Single-residue changes in a minibinder against ribonuclease VapC

A tryptophan in a loop marked the binding site on the target, ribonuclease VapC from Spirochaetota. Nearby helices contributed a mixture of hydrophobic, polar and basic side chains.

Target sequence: MTVNLPDVNVLIALSWCNHIHHTRARRWFADHKNESFATCPITESGFVRLSMNPNVVGEAVTFENALSALKIYMGLPNHRFWPADGDYISVVKDLPVVGYRQTTGAYLLGLAIKNRGRLVTFDRKIEELTHGRKDLKQHIFLIGAEQV

Starting binder, 88 residues: MNLELLKALVRFLKSKGKKLEEAKKAFLEAAKKSGNEDLFDFLEKNKIYGSNLTKQAIIQLAYLLMFFRVGDPSITYEEVEKVVDEIQ

Co-folded model of the target and the binder:
């Protein structure tokens, strides 16, 4: 049974219909509704931070409002909480990080590997972190462009 | 479509002050009639109501609750926005 860890941008896209990727996120969720999904302190805090950023969501959102949205996700029957209880170095030690923009994604991928789940992301740069290794790619679900 | 539940939910999320208890009771009855009393319990436990929510926050929360918690696959943001605009 696969447990999916959506990254912060997937959670934001799912939550705000004015997000450019909302339709893709909603479709991903519908296609995988029989699977569990996880949040961890990194994706939870990132979701709250980005929800409060008017440049991201298009309006000023209070901390309380962002928490209410997070509470909805964490209260779903298929929600799992993954503690981020591994230190950063231990979690990423075998991951071939190159760019500074990959550092949080690398931790999330490492957490998904530790929990035998999948990191779900729009970000092709995270998939590129695998450098084609099957043992890493099996732990990533890239939400791709619309099929034609 | 759970339109009556959505209307009661939106009225509850918009309610303040003295109108809060009336809206809460109406929402509980709508939740019971639609088999969604767990939605009412969830909102009560988590205090997802009663503050000065913006219009967009009400739309977002109602959408998330109906789509994810109730599990109504027909709900759209446009339908929720229309209900929020119609309810005072």
């Amino acid at each position: 049974m696969t447990v999916n860890l959506p990254d912060v941008n997937v959670l934001i896209a799912l939550s705000w219909c004015n997000h450019i990727h909302h339709t893709r996120a909603r479709r991903w969720f519908a296609d995988h509704k029989n699977e569990s999904f996880a949040t961890c302190p990194i994706t939870e805090s990132g979701f709250v931070r980005l929800s409060m950023n008017p440049n991201v969501v298009g309006e000023a959102v209070t901390f309380e409002n962002a928490l209410s949205a997070l509470k909805i996700y964490m209260g779903l029957p298929n929600h799992r909480f993954w503690p981020a209880d591994g230190d950063y170095i231990s979690v990423v030690k075998d991951l071939p990080v190159v760019g500074y923009r990959q550092t949080t994604g690398a931790y999330l991928l490492g957490l998904a590997i530790k929990n035998r789940g999948r990191l779900v992301t729009f970000d092709r740069k995270i998939e590129e972190l695998t450098h084609g290794r099957k043992d890493l790619k099996q732990h990533i679900f890239l939400i791709g462009a619309e099929q034609v | 479509m759970n339109l009556e539940l959505l209307k009661a939910l939106v009225r509850f999320l918009k309610s303040k002050g003295k109108k809060l208890e009336e809206a809460k009771k109406a929402f509980l009855e709508a939740a019971k009639k639609s088999g969604n009393e767990d939605l009412f319990d969830f909102l009560e436990k988590n205090k997802i109501y009663g503050s000065n929510l913006t219009k967009q926050a009400i739309i977002q929360l109602a959408y998330l609750l109906m789509f994810f918690r109730v599990g109504d696959p027909s709900i759209t943001y446009e339908e929720v926005e229309k209900v929020v605009d119609e309810i005072q």

All structures were predicted, and every binding outcome was computed from their interfaces rather than measured.

The starting binder engaged mainly through helix 4. Its Q60 lay against target W16, Y63 hydrogen-bonded to target H22 and R26, and L61, L64, L65 and F68 covered a patch including target L14, F29, A69 and I72. Each mutant carried one change and was compared with the working design, the best sequence up to that point.

(1) I75H, in the loop after helix 4, was predicted to destabilize the complex. The isoleucine's backbone had hydrogen-bonded to target R26, whereas histidine made no lasting contact. Since that bond came from the main chain, the new side chain may have altered how the loop sat.

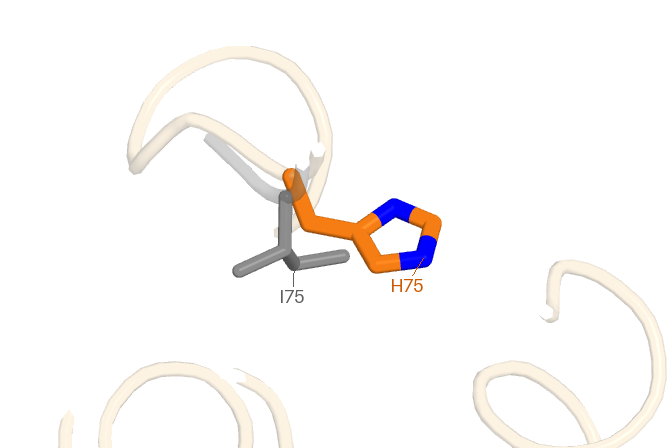
I75H, with the old side chain gray and the new one orange; target residues, blue in close-ups, are too distant to appear here. In every panel, a dashed line is a polar contact in that particular model; some don't hold up in repeat predictions, and the text doesn't count them.

(2) With F68Y in helix 4, predicted binding was improved. The ring stayed against target L14, F29 and L76, left target Y73, and added a hydrogen bond to the target L14 backbone. Tyrosine probably helped by supplying a polar anchor while preserving most of the aromatic packing. The change was kept.

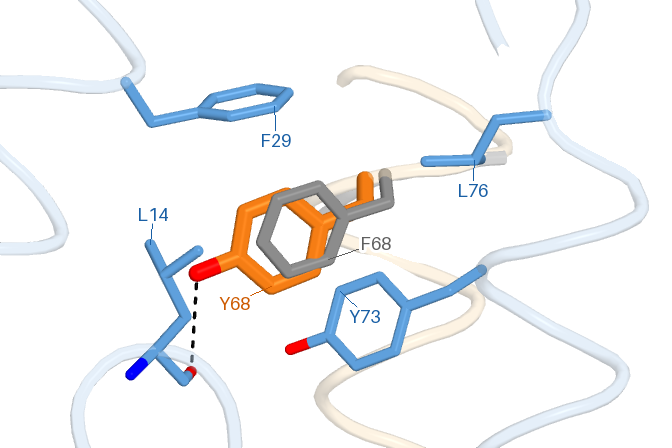
F68Y among target L14, F29, Y73 and L76.

(3) Y63R, also in helix 4, made the modelled interaction much weaker. Tyrosine had rested against target C17 and H22 and hydrogen-bonded to target H22 and R26. Arginine kept the histidine bond but brought its positive charge near target R26, making repulsion a likely cause.

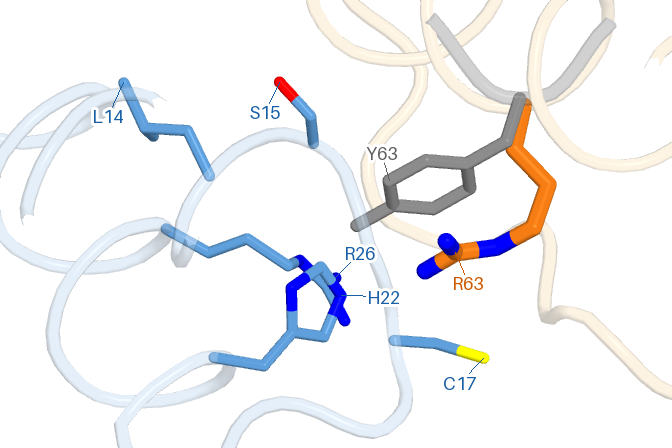
Y63R near target C17, H22 and R26.

(4) The helix 4 mutant L64N was expected to be a far weaker binder. Leucine had touched target S15, A69 and I72; asparagine left the latter two and hydrogen-bonded to target R26 and the target S15 backbone. These polar bonds apparently could not repay the loss of hydrophobic packing.

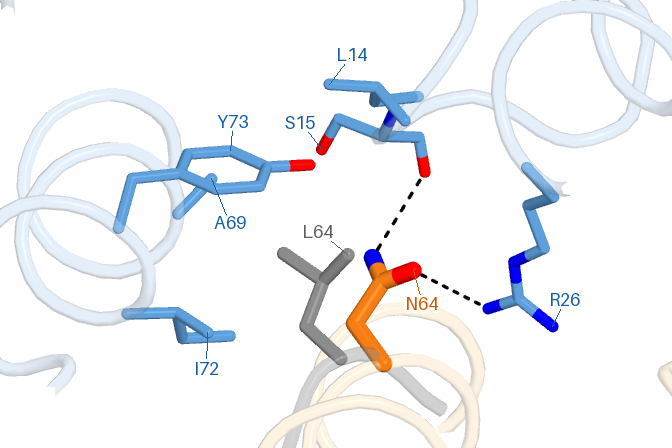
L64N with target S15, R26, A69 and I72.

(5) L61N, one turn earlier, was predicted to stabilize the complex. Leucine had covered target S68, A69 and I72. Asparagine still met the isoleucine and hydrogen-bonded to the serine, while the binder's T54 backbone gained a bond to target N65. An amide may have better suited this partly polar spot. This mutant became the working design.

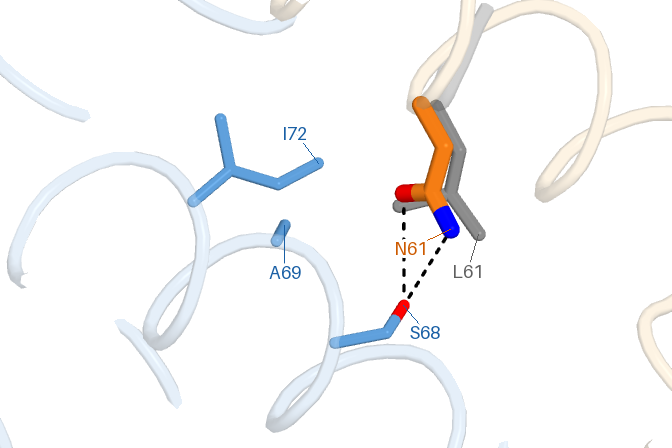
L61N beside target S68, A69 and I72.

(6) At the same position, N61T sharply reduced predicted binding. Threonine lost the hydrogen bond to target S68 and only grazed target I72, and the bond from binder T54 to target N65 disappeared. Polarity alone seemed insufficient, perhaps because threonine lacks the reach of asparagine or leucine.

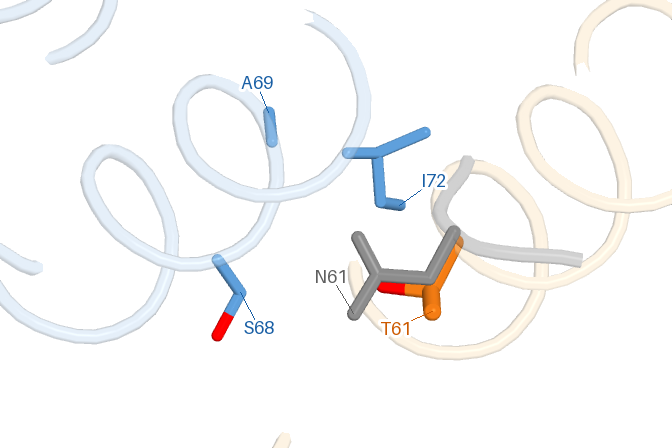
N61T beside target S68, A69 and I72.

(7) Q60W in helix 4 made the modelled interaction stronger. Glutamine had touched target W16 and bonded to the target S15 backbone. The binder now shifted its pose, and tryptophan lay against target L14, R26 and F29 with a hydrogen bond to target Y73. The large indole plausibly filled this region better, although contacts also rearranged elsewhere, with binder I48 moving from target K71 to target S68 and I72. The change was carried forward.

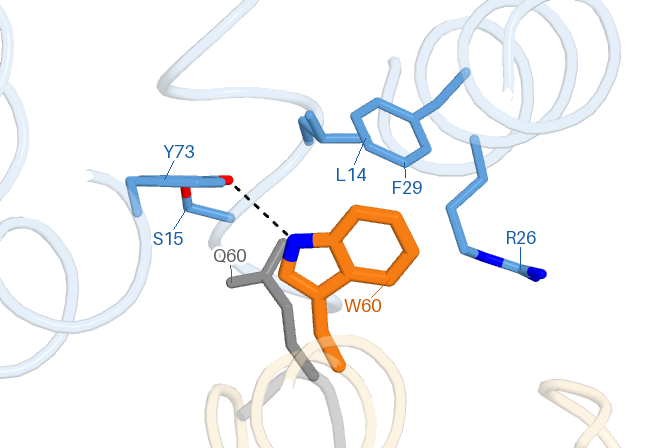
Q60W, with the old binder laid onto the new pose, among target L14, S15, R26, F29 and Y73.

(8) Y77K in helix 5 was expected to hurt considerably. Tyrosine had leaned on target R26; lysine touched it too and also reached target C17 and H22. Placing a positive charge beside the arginine was probably unfavorable, and binder A57 also lost contact with target W16.

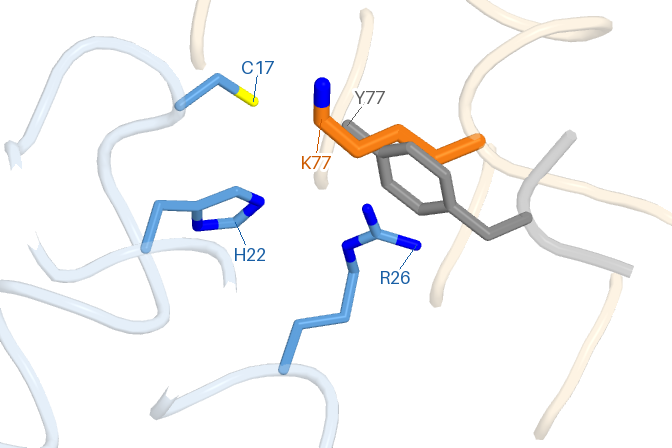
Y77K near target C17, H22 and R26.

(9) S51T, in the loop before helix 4, left predicted binding essentially unchanged. Both residues hydrogen-bonded to target N65 through their backbone, which presumably made the extra methyl group unimportant. Serine was retained.

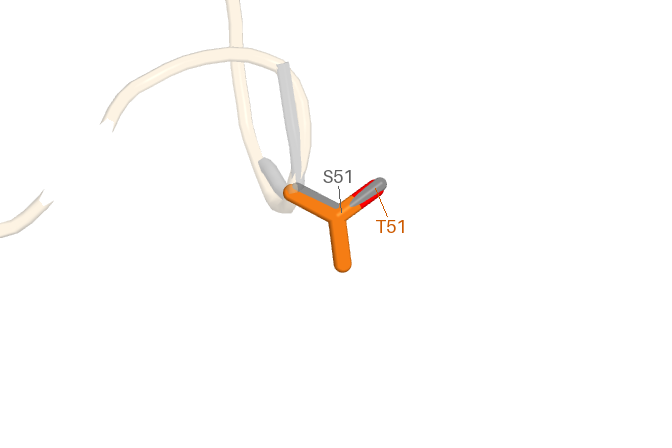
S51T, with no target residue near enough to be drawn.

(10) N46S in helix 3 was predicted to destabilize the complex greatly. Serine preserved the backbone hydrogen bond to target K71 but no longer packed against that lysine. In the following binder loop, S51 and N52 lost their backbone bonds to target N65 and S68, respectively, suggesting that the disturbance spread.

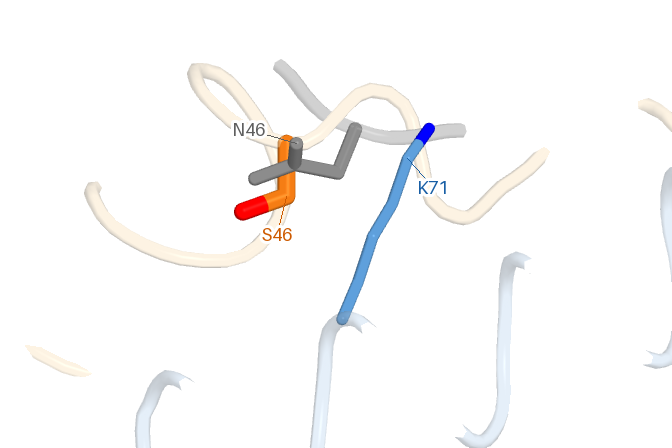
N46S next to target K71.

(11) E22K in helix 2 was expected neither to help nor to hurt. Neither side chain made a persistent target contact, which probably explained the tolerance of a charge reversal, although binder N46 lost its backbone bond to target K71. The change was not adopted.

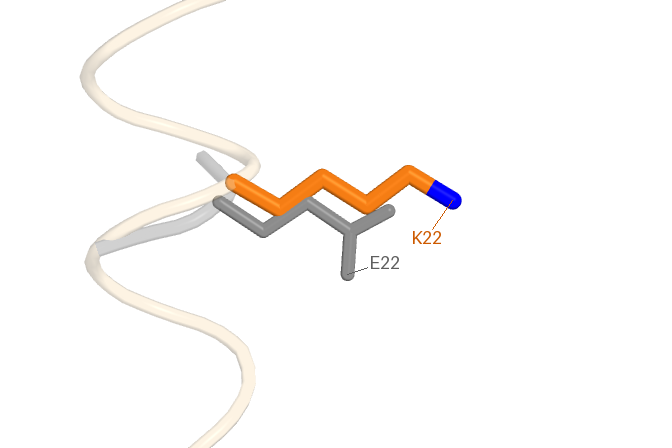
E22K, with no target residue within drawing range.

(12) With Q88L at the binder's C terminus, the modelled interaction stayed about as strong. Glutamine and leucine both lay outside the interface. A backbone bond between binder Q56 and target C17 vanished at no evident cost, and the working design stayed as it was.

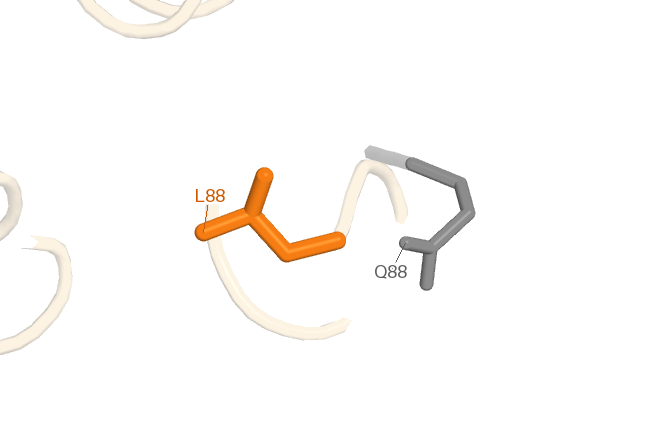
Q88L, with no target residue close enough to show.

(13) Q56E, early in helix 4, had little effect on predicted binding. Glutamine had touched target W16 and N18 and bonded to the backbone of target C17 and N18. Glutamate instead lay against target C17 and the similarly charged target E59. The contacts did not explain why this was tolerated. Glutamine remained.

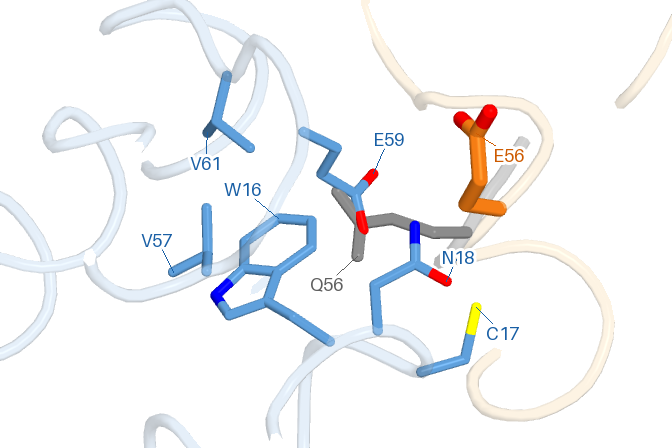
Q56E near target W16, C17, N18 and E59.

(14) N46V in helix 3 was expected to give a much weaker binder. Valine kept both the backbone bond and the packing with target K71, yet binder S51 and N52 again lost their bonds to target N65 and S68. Together with N46S, this suggested that asparagine mattered mainly for shaping the adjoining loop.

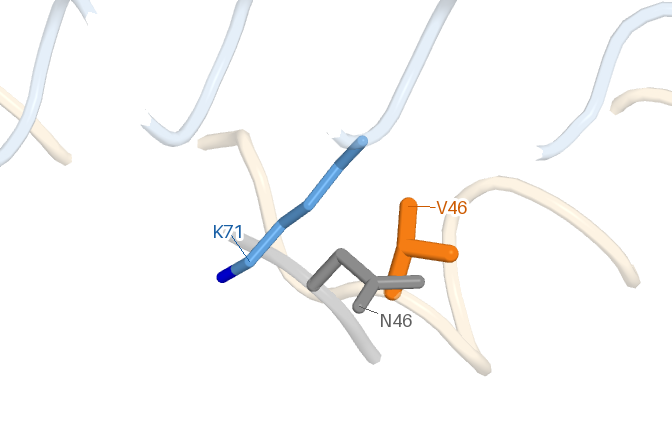
N46V next to target K71.

(15) F67L in helix 4 left the predicted stability of the complex about the same. Phenylalanine had contacted target K33, while leucine merely brushed target F29. The ring therefore seemed to contribute little in this pose, though it stayed in the working design.

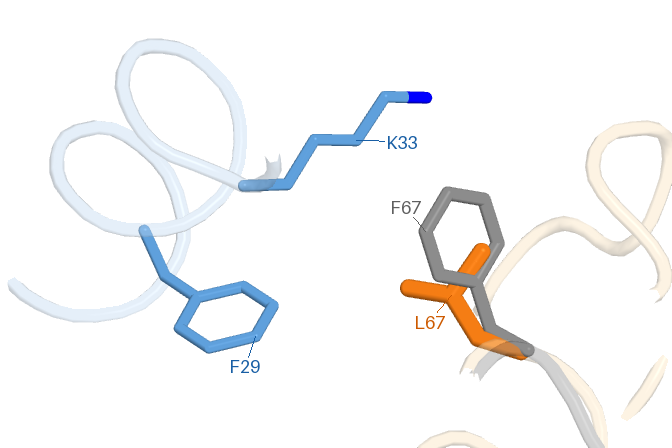
F67L with target F29 and K33.

(16) After L53K, in the loop before helix 4, predicted binding was greatly reduced. Either residue only skimmed target N65 and S68, so direct contacts offered no explanation. Binder I48, S51 and N52 all lost interactions with those target residues, hinting that leucine supported the loop's conformation.

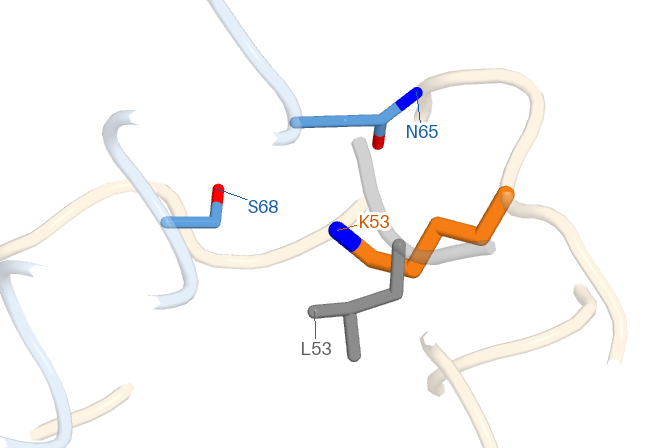
L53K near target N65 and S68.

(17) Q56L in helix 4 was expected to hurt badly. Leucine touched target C17 and N18 without glutamine's hydrogen bonds, but Q56E had shed those bonds harmlessly. A likelier cause was the accompanying loss of contacts from binder I48, S51 and N52 to target N65 and S68, which had survived with glutamate.

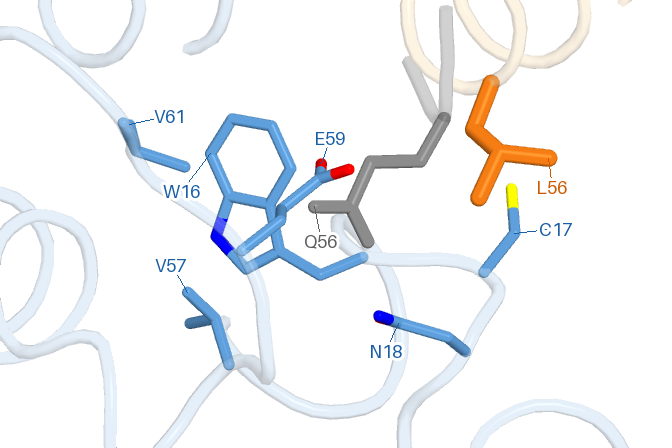
Q56L near target W16, C17, N18 and E59.

(18) The modelled interaction got weaker with R69M, late in helix 4. Arginine had hydrogen-bonded to the backbone of target G75. Methionine, whose side chain cannot donate such a bond, rested against target G75 and L76, apparently a poorer exchange. Binder S51 also lost its bond to target N65.

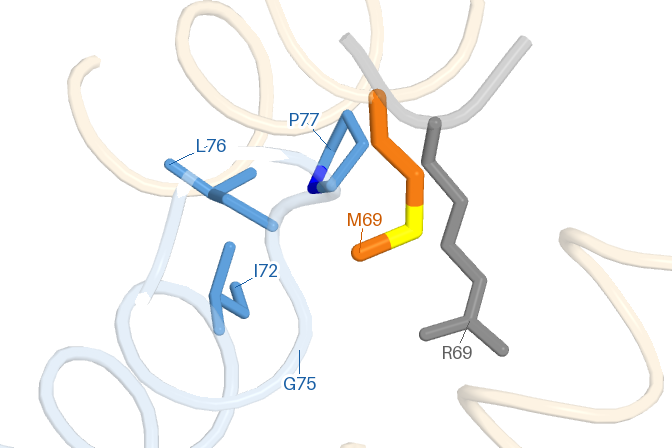
R69M beside target I72, G75, L76 and P77.

(19) A57E in helix 4 was predicted to destabilize the complex severely. Glutamate retained alanine's contact with target W16 and added packing and a hydrogen bond with target N65. However, binder S51 and N52 lost their bonds to target N65 and S68, so the longer side chain may have displaced the loop.

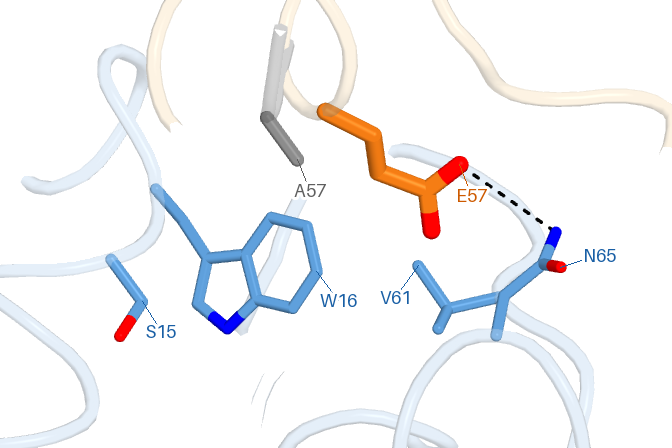
A57E among target S15, W16, V61 and N65.

The best design overall was mutant 7, which combined F68Y, L61N and Q60W. It was expected to be a far stronger binder than the starting sequence, and its interface was predicted with confidence.

Final binder: MNLELLKALVRFLKSKGKKLEEAKKAFLEAAKKSGNEDLFDFLEKNKIYGSNLTKQAIIWNAYLLMFYRVGDPSITYEEVEKVVDEIQ

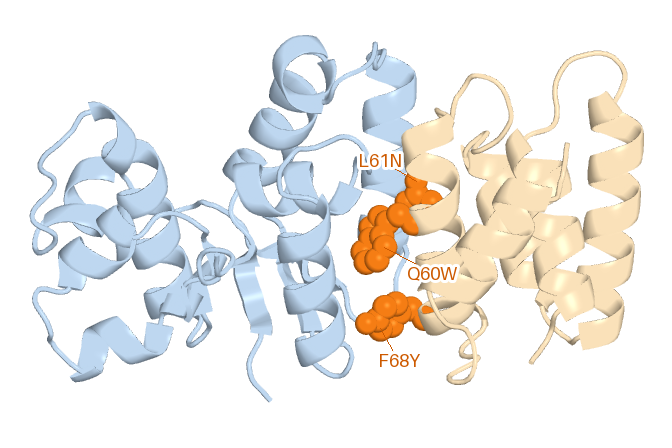
The whole final complex, with the target pale blue, the binder pale orange, and the side chains changed by Q60W, L61N and F68Y as orange spheres.

The predictions favored a binder whose helix 4 covered the target's hydrophobic patch with aromatics that could also hydrogen-bond. In the final complex, binder W60 met target L14, R26 and F29 and bonded to target Y73. Binder Y68 lay against target F29 and L76, its hydrogen bond now going to the backbone of target K33. Between them, position 64 favored hydrophobic leucine over asparagine, and binder F42 and L65, both untested, helped cover target I72. Asparagine was the best residue tried at binder position 61, although its bond to target S68 was absent from the final pose. Arginine was preferred at 69, a small alanine at 57, and glutamine or glutamate over leucine at 56.

The predictions also favored preserving the binder loop whose backbone bonded to target N65 and S68, along with binder N46 and L53, which seemed to support it, and keeping binder I75. They disfavored positive charge near target R26, as tried at binder positions 63 and 77, and new hydrogen bonds gained at the expense of the packing at position 64 or the loop's hold on the target.